# Fitting a minibinder to an HPt domain

How can a small protein grip a helical surface that mixes greasy side chains, exposed glycines and charged groups? Covering the nonpolar patches takes a close fit, while any polar group buried along the way needs a partner to replace its water. This site, on an HPt domain-containing protein from Parazoarcus communis, poses that problem.

Target sequence: MQPSGMIEPVLDERLLAELYGILGEDLRGIVQQLLDQLPEQCHALHGAVAGGELLQVKKLAHSIKGGAGNLGAVALSAAAARLEMAAAGGDRAATGGLMEAVDSLAHLTEAALQRFLDERR

Starting binder, 64 residues: MSFFFFSLFREFRGSENGERRREREKRKLRELIKEFLLEALKFNPFDPDHVVRPLIQLFQIINQ

A model of the two together, with the target as the first chain:
């Protein structure tokens, strides 16, 4: 059975490999910081979506989009961008399903980044 | 064998200043990329195509 949720790749592994070649051990710390903060960001985002707080949804999704995108988590970044756009456009009804996509890709991203770090130990 | 090694040593001595300059520039870019990534996590993220990818490209040019 093929994975059905992967429109974009979970990681841009070429970007991460290039960053690792440049930064070495420093990249490990930066990736770990993303891994540490992402659950808190998703928890806050869930609350904002549930409360219909669209400005807060936009701000939190924007932050996830950028942090993820700069570390090559391109699928999560794209999902966060879609949630950000829905919130900015006032489309509260779309935010629930888009939040589910963000949450699912956050879990996949966490696993993929941990695997990336483990392979370079 | 000894004479061969002295020839190689003489040849490499002439390029050490260029290598030191390149290593200094790479250290500066490494710090800039690190600072950018940390800031992107803490505050307001920038599009990677506008900052981090150009910096990676510059590093690769210097490393060539």
């Amino acid at each position: 059975m093929q994975p059905s949720g992967m429109i974009e790749p979970v990681l841009d592994e070429r970007l991460l490999a290039e960053l690792y070649g440049i930064l070495g051990e420093d990249l490990r710390g930066i990736v770990q910081q993303l891994l540490d903060q992402l659950p808190e960001q998703c928890h806050a985002l869930h609350g904002a979506v549930a409360g219909g707080e669209l400005l807060q949804v936009k701000k939190l999704a924007h932050s996830i989009k950028g942090g993820a995108g700069n570390l090559g988590a391109v699928a999560l970044s794209a999902a966060a961008a879609r949630l950000e756009m829905a919130a900015a456009g006032g489309d509260r009804a779309a935010t629930g399903g888009l939040m589910e996509a963000v949450d699912s890709l956050a879990h996949l991203t966490e696993a993929a980044l941990q695997r990336f770090l483990d392979e370079r130990r | 064998m000894s004479f061969f090694f002295f020839s190689l040593f003489r040849e490499f001595r002439g390029s050490e200043n260029g290598e030191r300059r390149r290593e200094r520039e790479k250290r500066k870019l490494r710090e800039l990329i690190k600072e950018f990534l940390l800031e992107a996590l803490k505050f307001n993220p920038f599009d990677p195509d506008h900052v981090v990818r150009p910096l990676i490209q510059l590093f690769q040019i210097i490393n060539q």

The binder meets the site with two helices and the loop between them. Each step mutates the template, the best binder so far, and is compared with it. All structures and binding effects here are computed, with nothing measured.

## Step 1: I33Y

Ile33, in the binder's first helix, packs on target Ile22 and Leu23. Can you tell me whether the I33Y variant is predicted to bind less or more avidly than the template?

Prediction: Far less avidly. The variant has no reliable pose, so its contacts cannot be read. A rigid aromatic ring is probably too bulky here. The template stays.

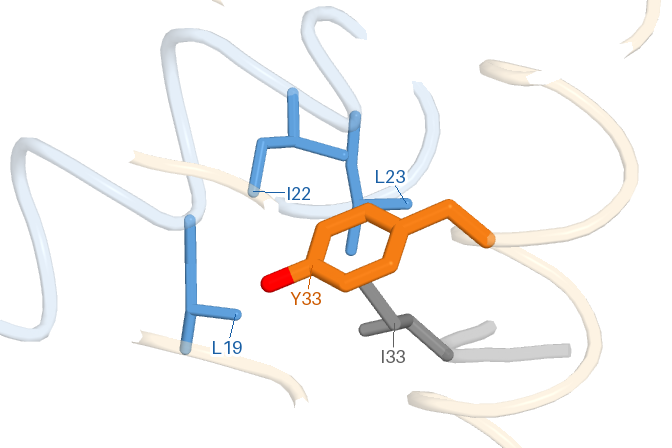
I33Y laid onto the template's pose by target Leu19, Ile22 and Leu23, with the old side chain gray, the new one orange and target residues blue. Dashes in these pictures mark polar contacts in a single prediction; the text counts only contacts that most of the models share.

## Step 2: D49P

Asp49, in the binder's loop, has no lasting contact with the target. Does D49P weaken the modelled interaction?

Prediction: No, it tightens. Pro49 makes no steady contact either, but binder Phe43 now packs on target Lys59 and Ser63, and binder Pro45 reaches that same lysine. Proline restricts the backbone, which may hold the loop in a useful shape. D49P joins the template.

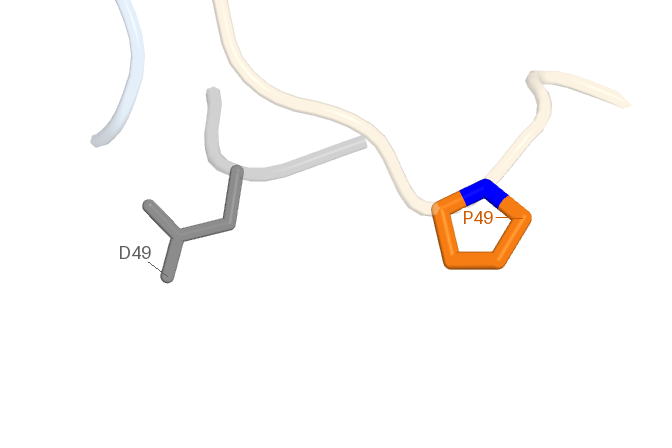
D49P, with the old binder laid onto the new pose and no target residue near enough to draw.

## Step 3: V52A

Val52, in the binder's second helix, packs on target Asn70 and shares a backbone hydrogen bond with it. Good or bad for predicted binding: V52A?

Prediction: Bad. Alanine only grazes Asn70, and binder Pro45 loses target Lys59. Valine's two extra methyl groups probably help seat this end of the helix. Val52 stays.

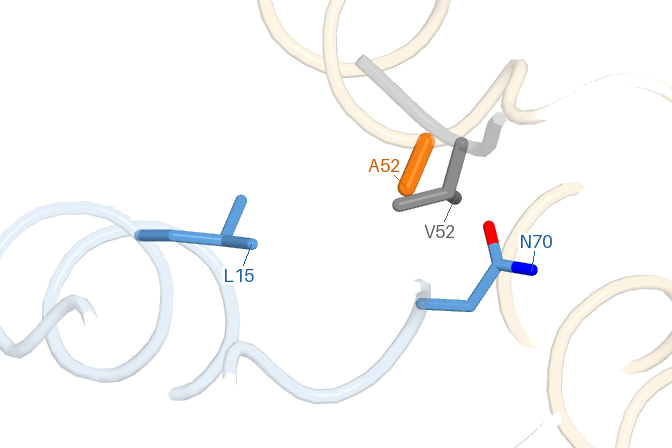
V52A beside target Leu15 and Asn70.

## Step 4: D47L

Asp47, in the binder's loop, has a backbone hydrogen bond with target His62. Is computed binding diminished in the D47L variant?

Prediction: Yes, greatly. No dependable pose emerges. A backbone bond could in principle survive a side-chain swap, but aspartate often stabilizes turns, and leucine may fail to support the loop's shape. Asp47 is kept.

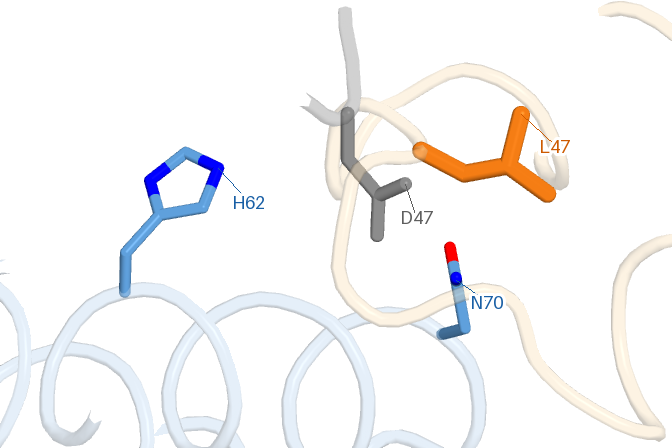
D47L with target His62 and Asn70.

## Step 5: L41W+R53K

Binder Leu41, in the first helix, packs among target Ile30, Gln33, Leu34, Gly67 and Leu71, with a backbone hydrogen bond to Gln37. Binder Arg53, in the second, forms salt bridges with target Asp12 and Glu18. Should we expect L41W+R53K to bind less or more avidly?

Prediction: Much less avidly. Trp41 lies against target Leu34, Gln37, Leu38, Gln41, Ile64 and Gly67 and has a backbone bond with Ser63, but leaves Ile30 and Leu71. Lys53 packs on target Leu15 without either salt bridge. Binder Leu38 gains a backbone bond with target Gln33, while binder Ala40, Phe43 and Pro45 lose packing contacts.

The large ring may displace the helix, though the lost charge pairs could matter as much. Neither mutation is kept.

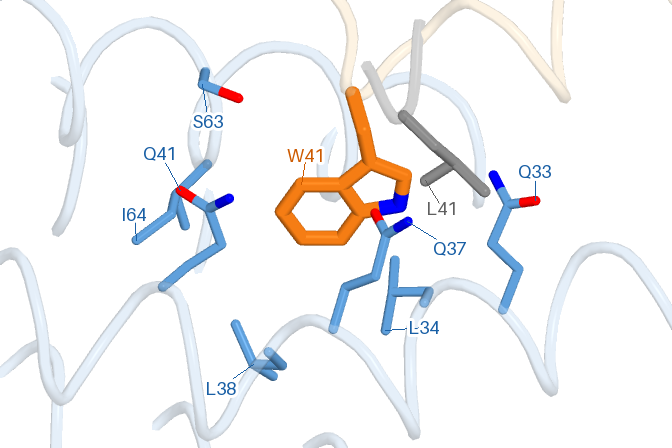
L41W among target Gln33, Leu34, Gln37, Leu38, Gln41, Ser63 and Ile64.

## Step 6: I33W

We return to binder Ile33, resting on target Ile22 and Leu23. Does I33W weaken the predicted interaction?

Prediction: Yes, severely. As with tyrosine, the variant finds no trustworthy pose. Tryptophan offers plenty of nonpolar surface, so size and shape are the likelier obstacles. Ile33 remains.

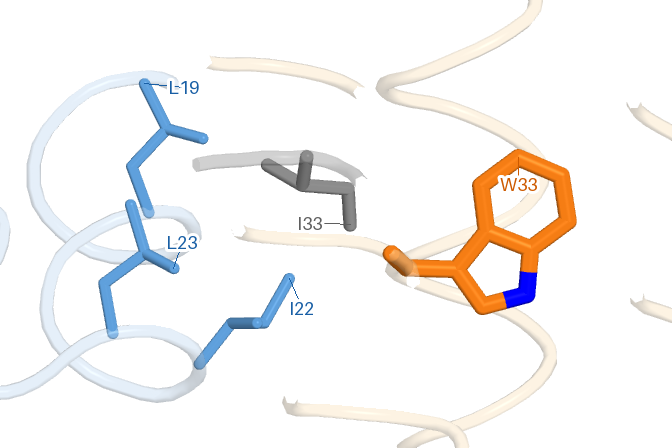
I33W laid onto the template's pose near target Leu19, Ile22 and Leu23.

## Step 7: V51S

Val51, at the end of the binder's loop, only brushes target Asn70. Is V51S good or bad for modelled binding?

Prediction: Good. Serine also just brushes Asn70, but binder Arg53 gains packing on target Leu15. Serine often caps the start of a helix and may do so here, although the contacts do not establish that. V51S enters the template.

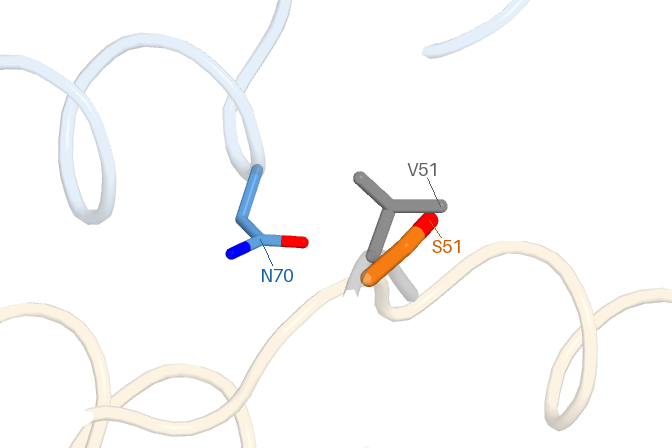
V51S next to target Asn70.

## Step 8: S2E

Ser2, at the start of the binder's first helix, has no regular target contact. Is predicted binding diminished by S2E?

Prediction: No, it is about the same. Glutamate finds no partner either, so its charge presumably faces water. The template is unchanged.

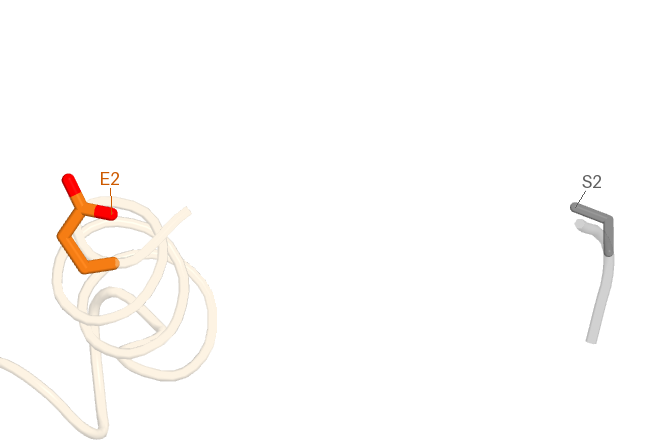
S2E, with the old binder laid onto the new pose and no target residue in drawing range.

## Step 9: I33L+S51T

Binder Ile33 packs on target Ile22 and Leu23, while binder Ser51 grazes target Asn70. Would you expect I33L+S51T to bind less or more avidly than the template?

Prediction: Less avidly. Leu33 keeps both partners and adds target Leu19, and Thr51 still grazes Asn70. These contacts do not explain the decline. Leucine's different branching may fit less well, or threonine may restore some of valine's awkwardness at position 51. We cannot separate the two, and both are dropped.

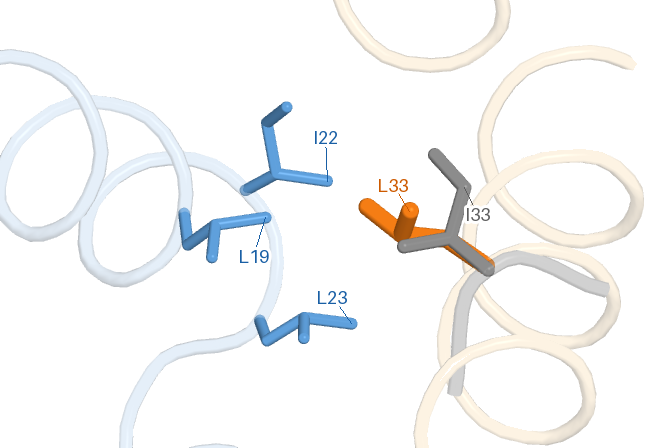
I33L against target Leu19, Ile22 and Leu23.

## Step 10: I56V+F59Y

In the binder's second helix, Ile56 packs on target Glu18, Leu19 and Ile22, and Phe59 also leans on Ile22. Does I56V+F59Y weaken the computed interaction?

Prediction: No, the interaction tightens. Both new residues keep the same partners, so the contacts leave the gain unexplained. A shorter valine might let the helix settle closer, or tyrosine's hydroxyl might suit a partly exposed edge. Neither can be credited alone, and the template takes both.

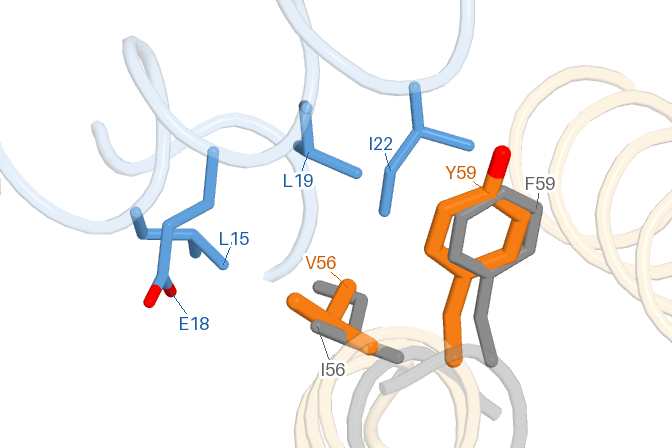
I56V+F59Y alongside target Leu15, Glu18, Leu19 and Ile22.

## Step 11: L41T+F43Y

Binder Leu41 sits among target Ile30, Gln33, Leu34, Gly67 and Leu71. Binder Phe43, in the loop, covers target Lys59, Leu60 and Ser63. Good or bad for predicted binding: L41T+F43Y?

Prediction: Bad. Thr41 hydrogen-bonds to Gln33 but packs only on Leu71. Tyr43 keeps the phenylalanine's partners, and binder Leu38 gains a backbone bond with target Gln33. Lost nonpolar packing at position 41 is the likelier cause, though the tyrosine is not tested alone. The template stands.

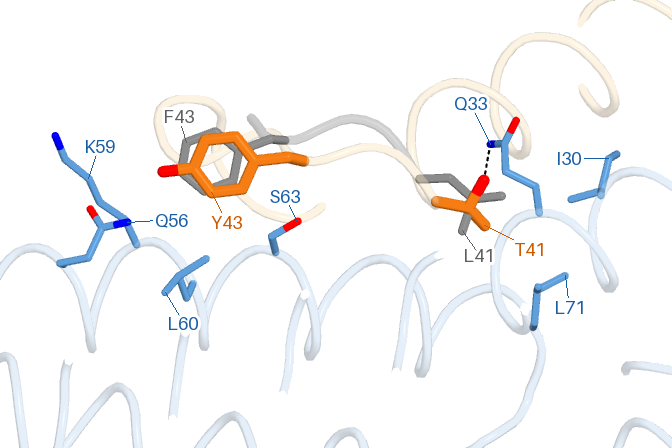
L41T+F43Y with target Ile30, Gln33, Gln56, Lys59, Leu60, Ser63 and Leu71.

## Step 12: V52A

The template has changed since step 3, but binder Val52 still packs on target Asn70 and shares a backbone bond with it. Is modelled binding diminished by V52A in this setting?

Prediction: Yes, diminished. Alanine keeps the backbone bond this time but loses the packing. Binder Leu41 also loses target Leu71, and binder Arg53 loses target Leu15. Both alanine results suggest that valine's bulk supports contacts beyond its own, and Val52 stays.

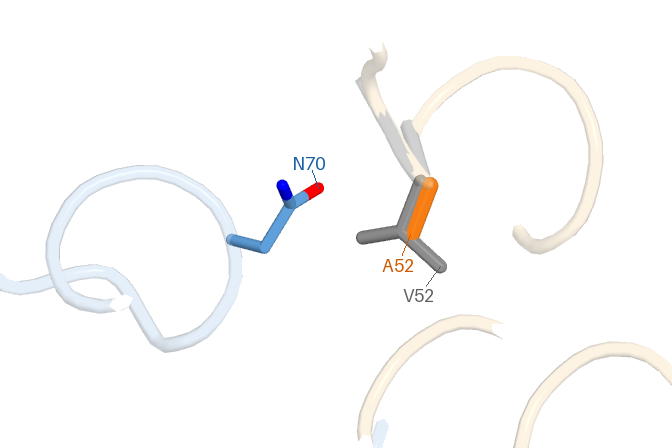
V52A facing target Asn70.

## Step 13: F12A

Phe12, in the binder's first helix, makes no sustained contact with the target. Is the F12A variant predicted to bind less or more avidly?

Prediction: About equally avidly. Ala12 stays clear of the target too, so the ring apparently adds little to this interface. The mutation is not carried forward.

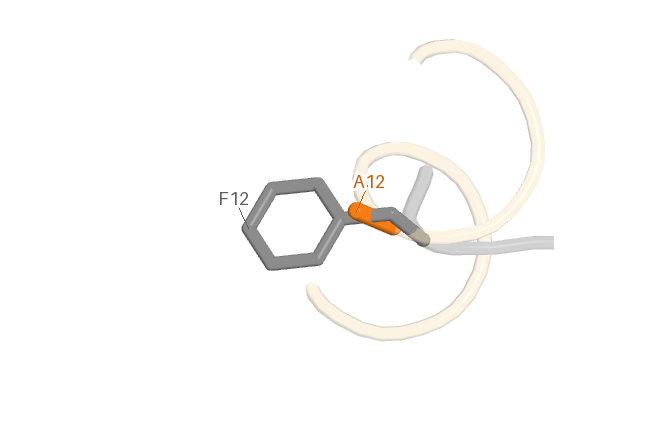
F12A, with no target residue close enough to show.

## Step 14: F3E+F46D

Phe3, in the binder's first helix, has no steady target contact, while Phe46, in its loop, packs on target Lys59. Does F3E+F46D weaken the predicted interaction?

Prediction: No, it is essentially unaffected. Neither acid holds on to the target, and Asp46 forms no lasting salt bridge with Lys59. The lost ring contact seems to be peripheral. We keep the template.

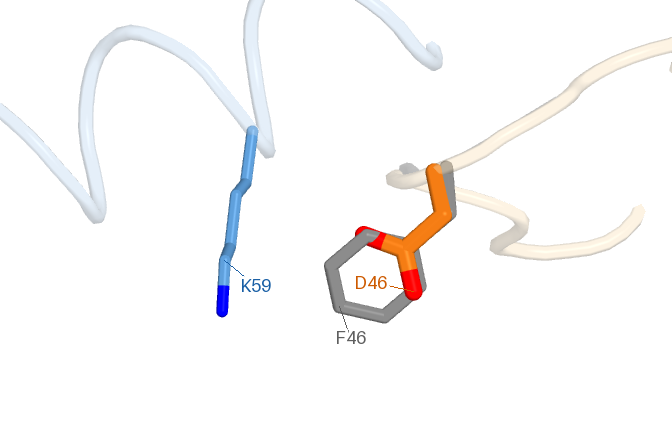
F46D near target Lys59.

## Step 15: K42R+F46D

In the binder's loop, Lys42 skims target Ser63 and Phe46 rests on target Lys59. Good or bad for computed binding: K42R+F46D?

Prediction: Neither good nor bad. Arg42 and Asp46 both lack steady target contacts. With step 14, this suggests that the ring at position 46 is dispensable, although F46D is never tried alone. Neither mutation is adopted.

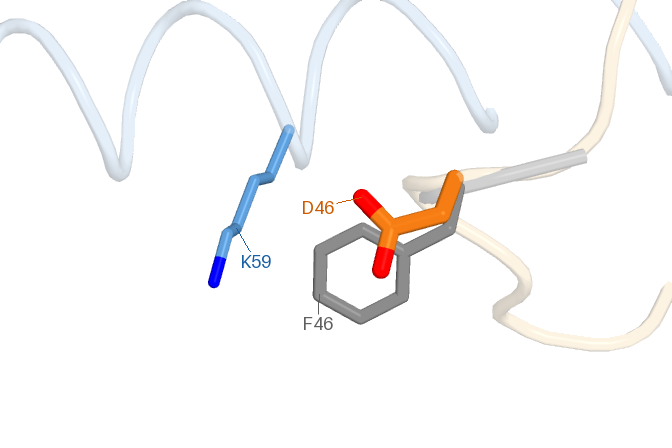
F46D and target Lys59.

## Step 16: H50N

His50, in the binder's loop, has a backbone hydrogen bond with target Asn70. Is predicted binding diminished in the H50N variant?

Prediction: No, it is essentially undiminished. Asn50 retains the bond, which evidently does not need the histidine ring. The template keeps His50.

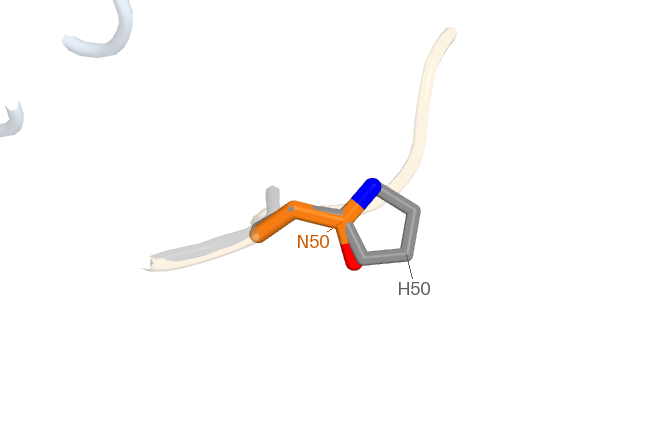
H50N, with no target residue near enough to be drawn.

## Step 17: L41H

Binder Leu41 packs on target Ile30, Gln33, Leu34, Gly67 and Leu71. May I ask whether L41H is predicted to bind less or more avidly than the template?

Prediction: Far less avidly. His41 hydrogen-bonds to target Gln33 and Gln37 and has a backbone bond with Ser63, yet packs only on Gln33. Binder Phe43 loses target Ser63, and binder Phe46 loses target Lys59.

This mutation isolates position 41. Histidine, threonine and tryptophan all give up target Ile30 and part of the surrounding patch, suggesting that leucine's nonpolar fit is worth more than new hydrogen bonds or extra bulk. Leu41 stays.

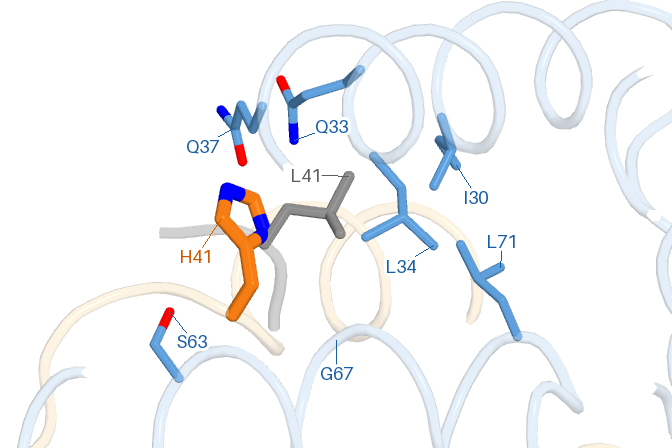
L41H amid target Ile30, Gln33, Leu34, Gln37, Ser63, Gly67 and Leu71.

## What this target wants

The best design is the template from step 10, carrying D49P+V51S+I56V+F59Y. It has a confidently modelled interface and is predicted to bind far better than the starting binder.

Final sequence: MSFFFFSLFREFRGSENGERRREREKRKLRELIKEFLLEALKFNPFDPPHSVRPLVQLYQIINQ

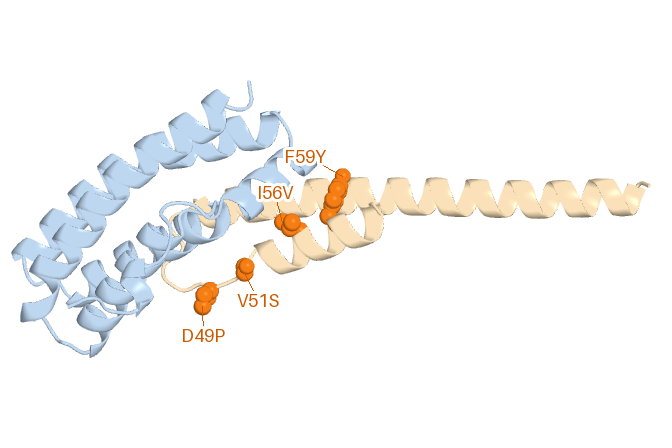
The final complex, with the target pale blue, the binder pale orange and side chains that differ from the start as orange spheres.

The predictions favor aliphatic side chains along the binder's first helix: Ile33 on target Ile22 and Leu23, and Leu41 in the patch around target Ile30, Leu34 and Leu71. Binder Leu37, Leu38 and Ala40 extend that packing, and binder Arg30 and Lys34 pair with target Asp26, although these five go untested.

On the second helix, they favor Val52 against target Asn70, and Val56 together with Tyr59 over target Ile22. Binder Arg53, paired with target Asp12, looks worth keeping, though its replacement is never isolated.

In the loop, they favor Asp47, Pro49 and Ser51, probably for the shape these give a segment that lays binder Phe43 on target Lys59, Leu60 and Ser63. Binder positions 2, 3, 12, 42, 46 and 50 tolerate the changes tried.

The predictions argue against large aromatics at binder position 33, leucine at 47 and alanine at 52. They also disfavor trading the nonpolar fit of binder Leu41 for a bulkier or more polar side chain, even one that makes new hydrogen bonds.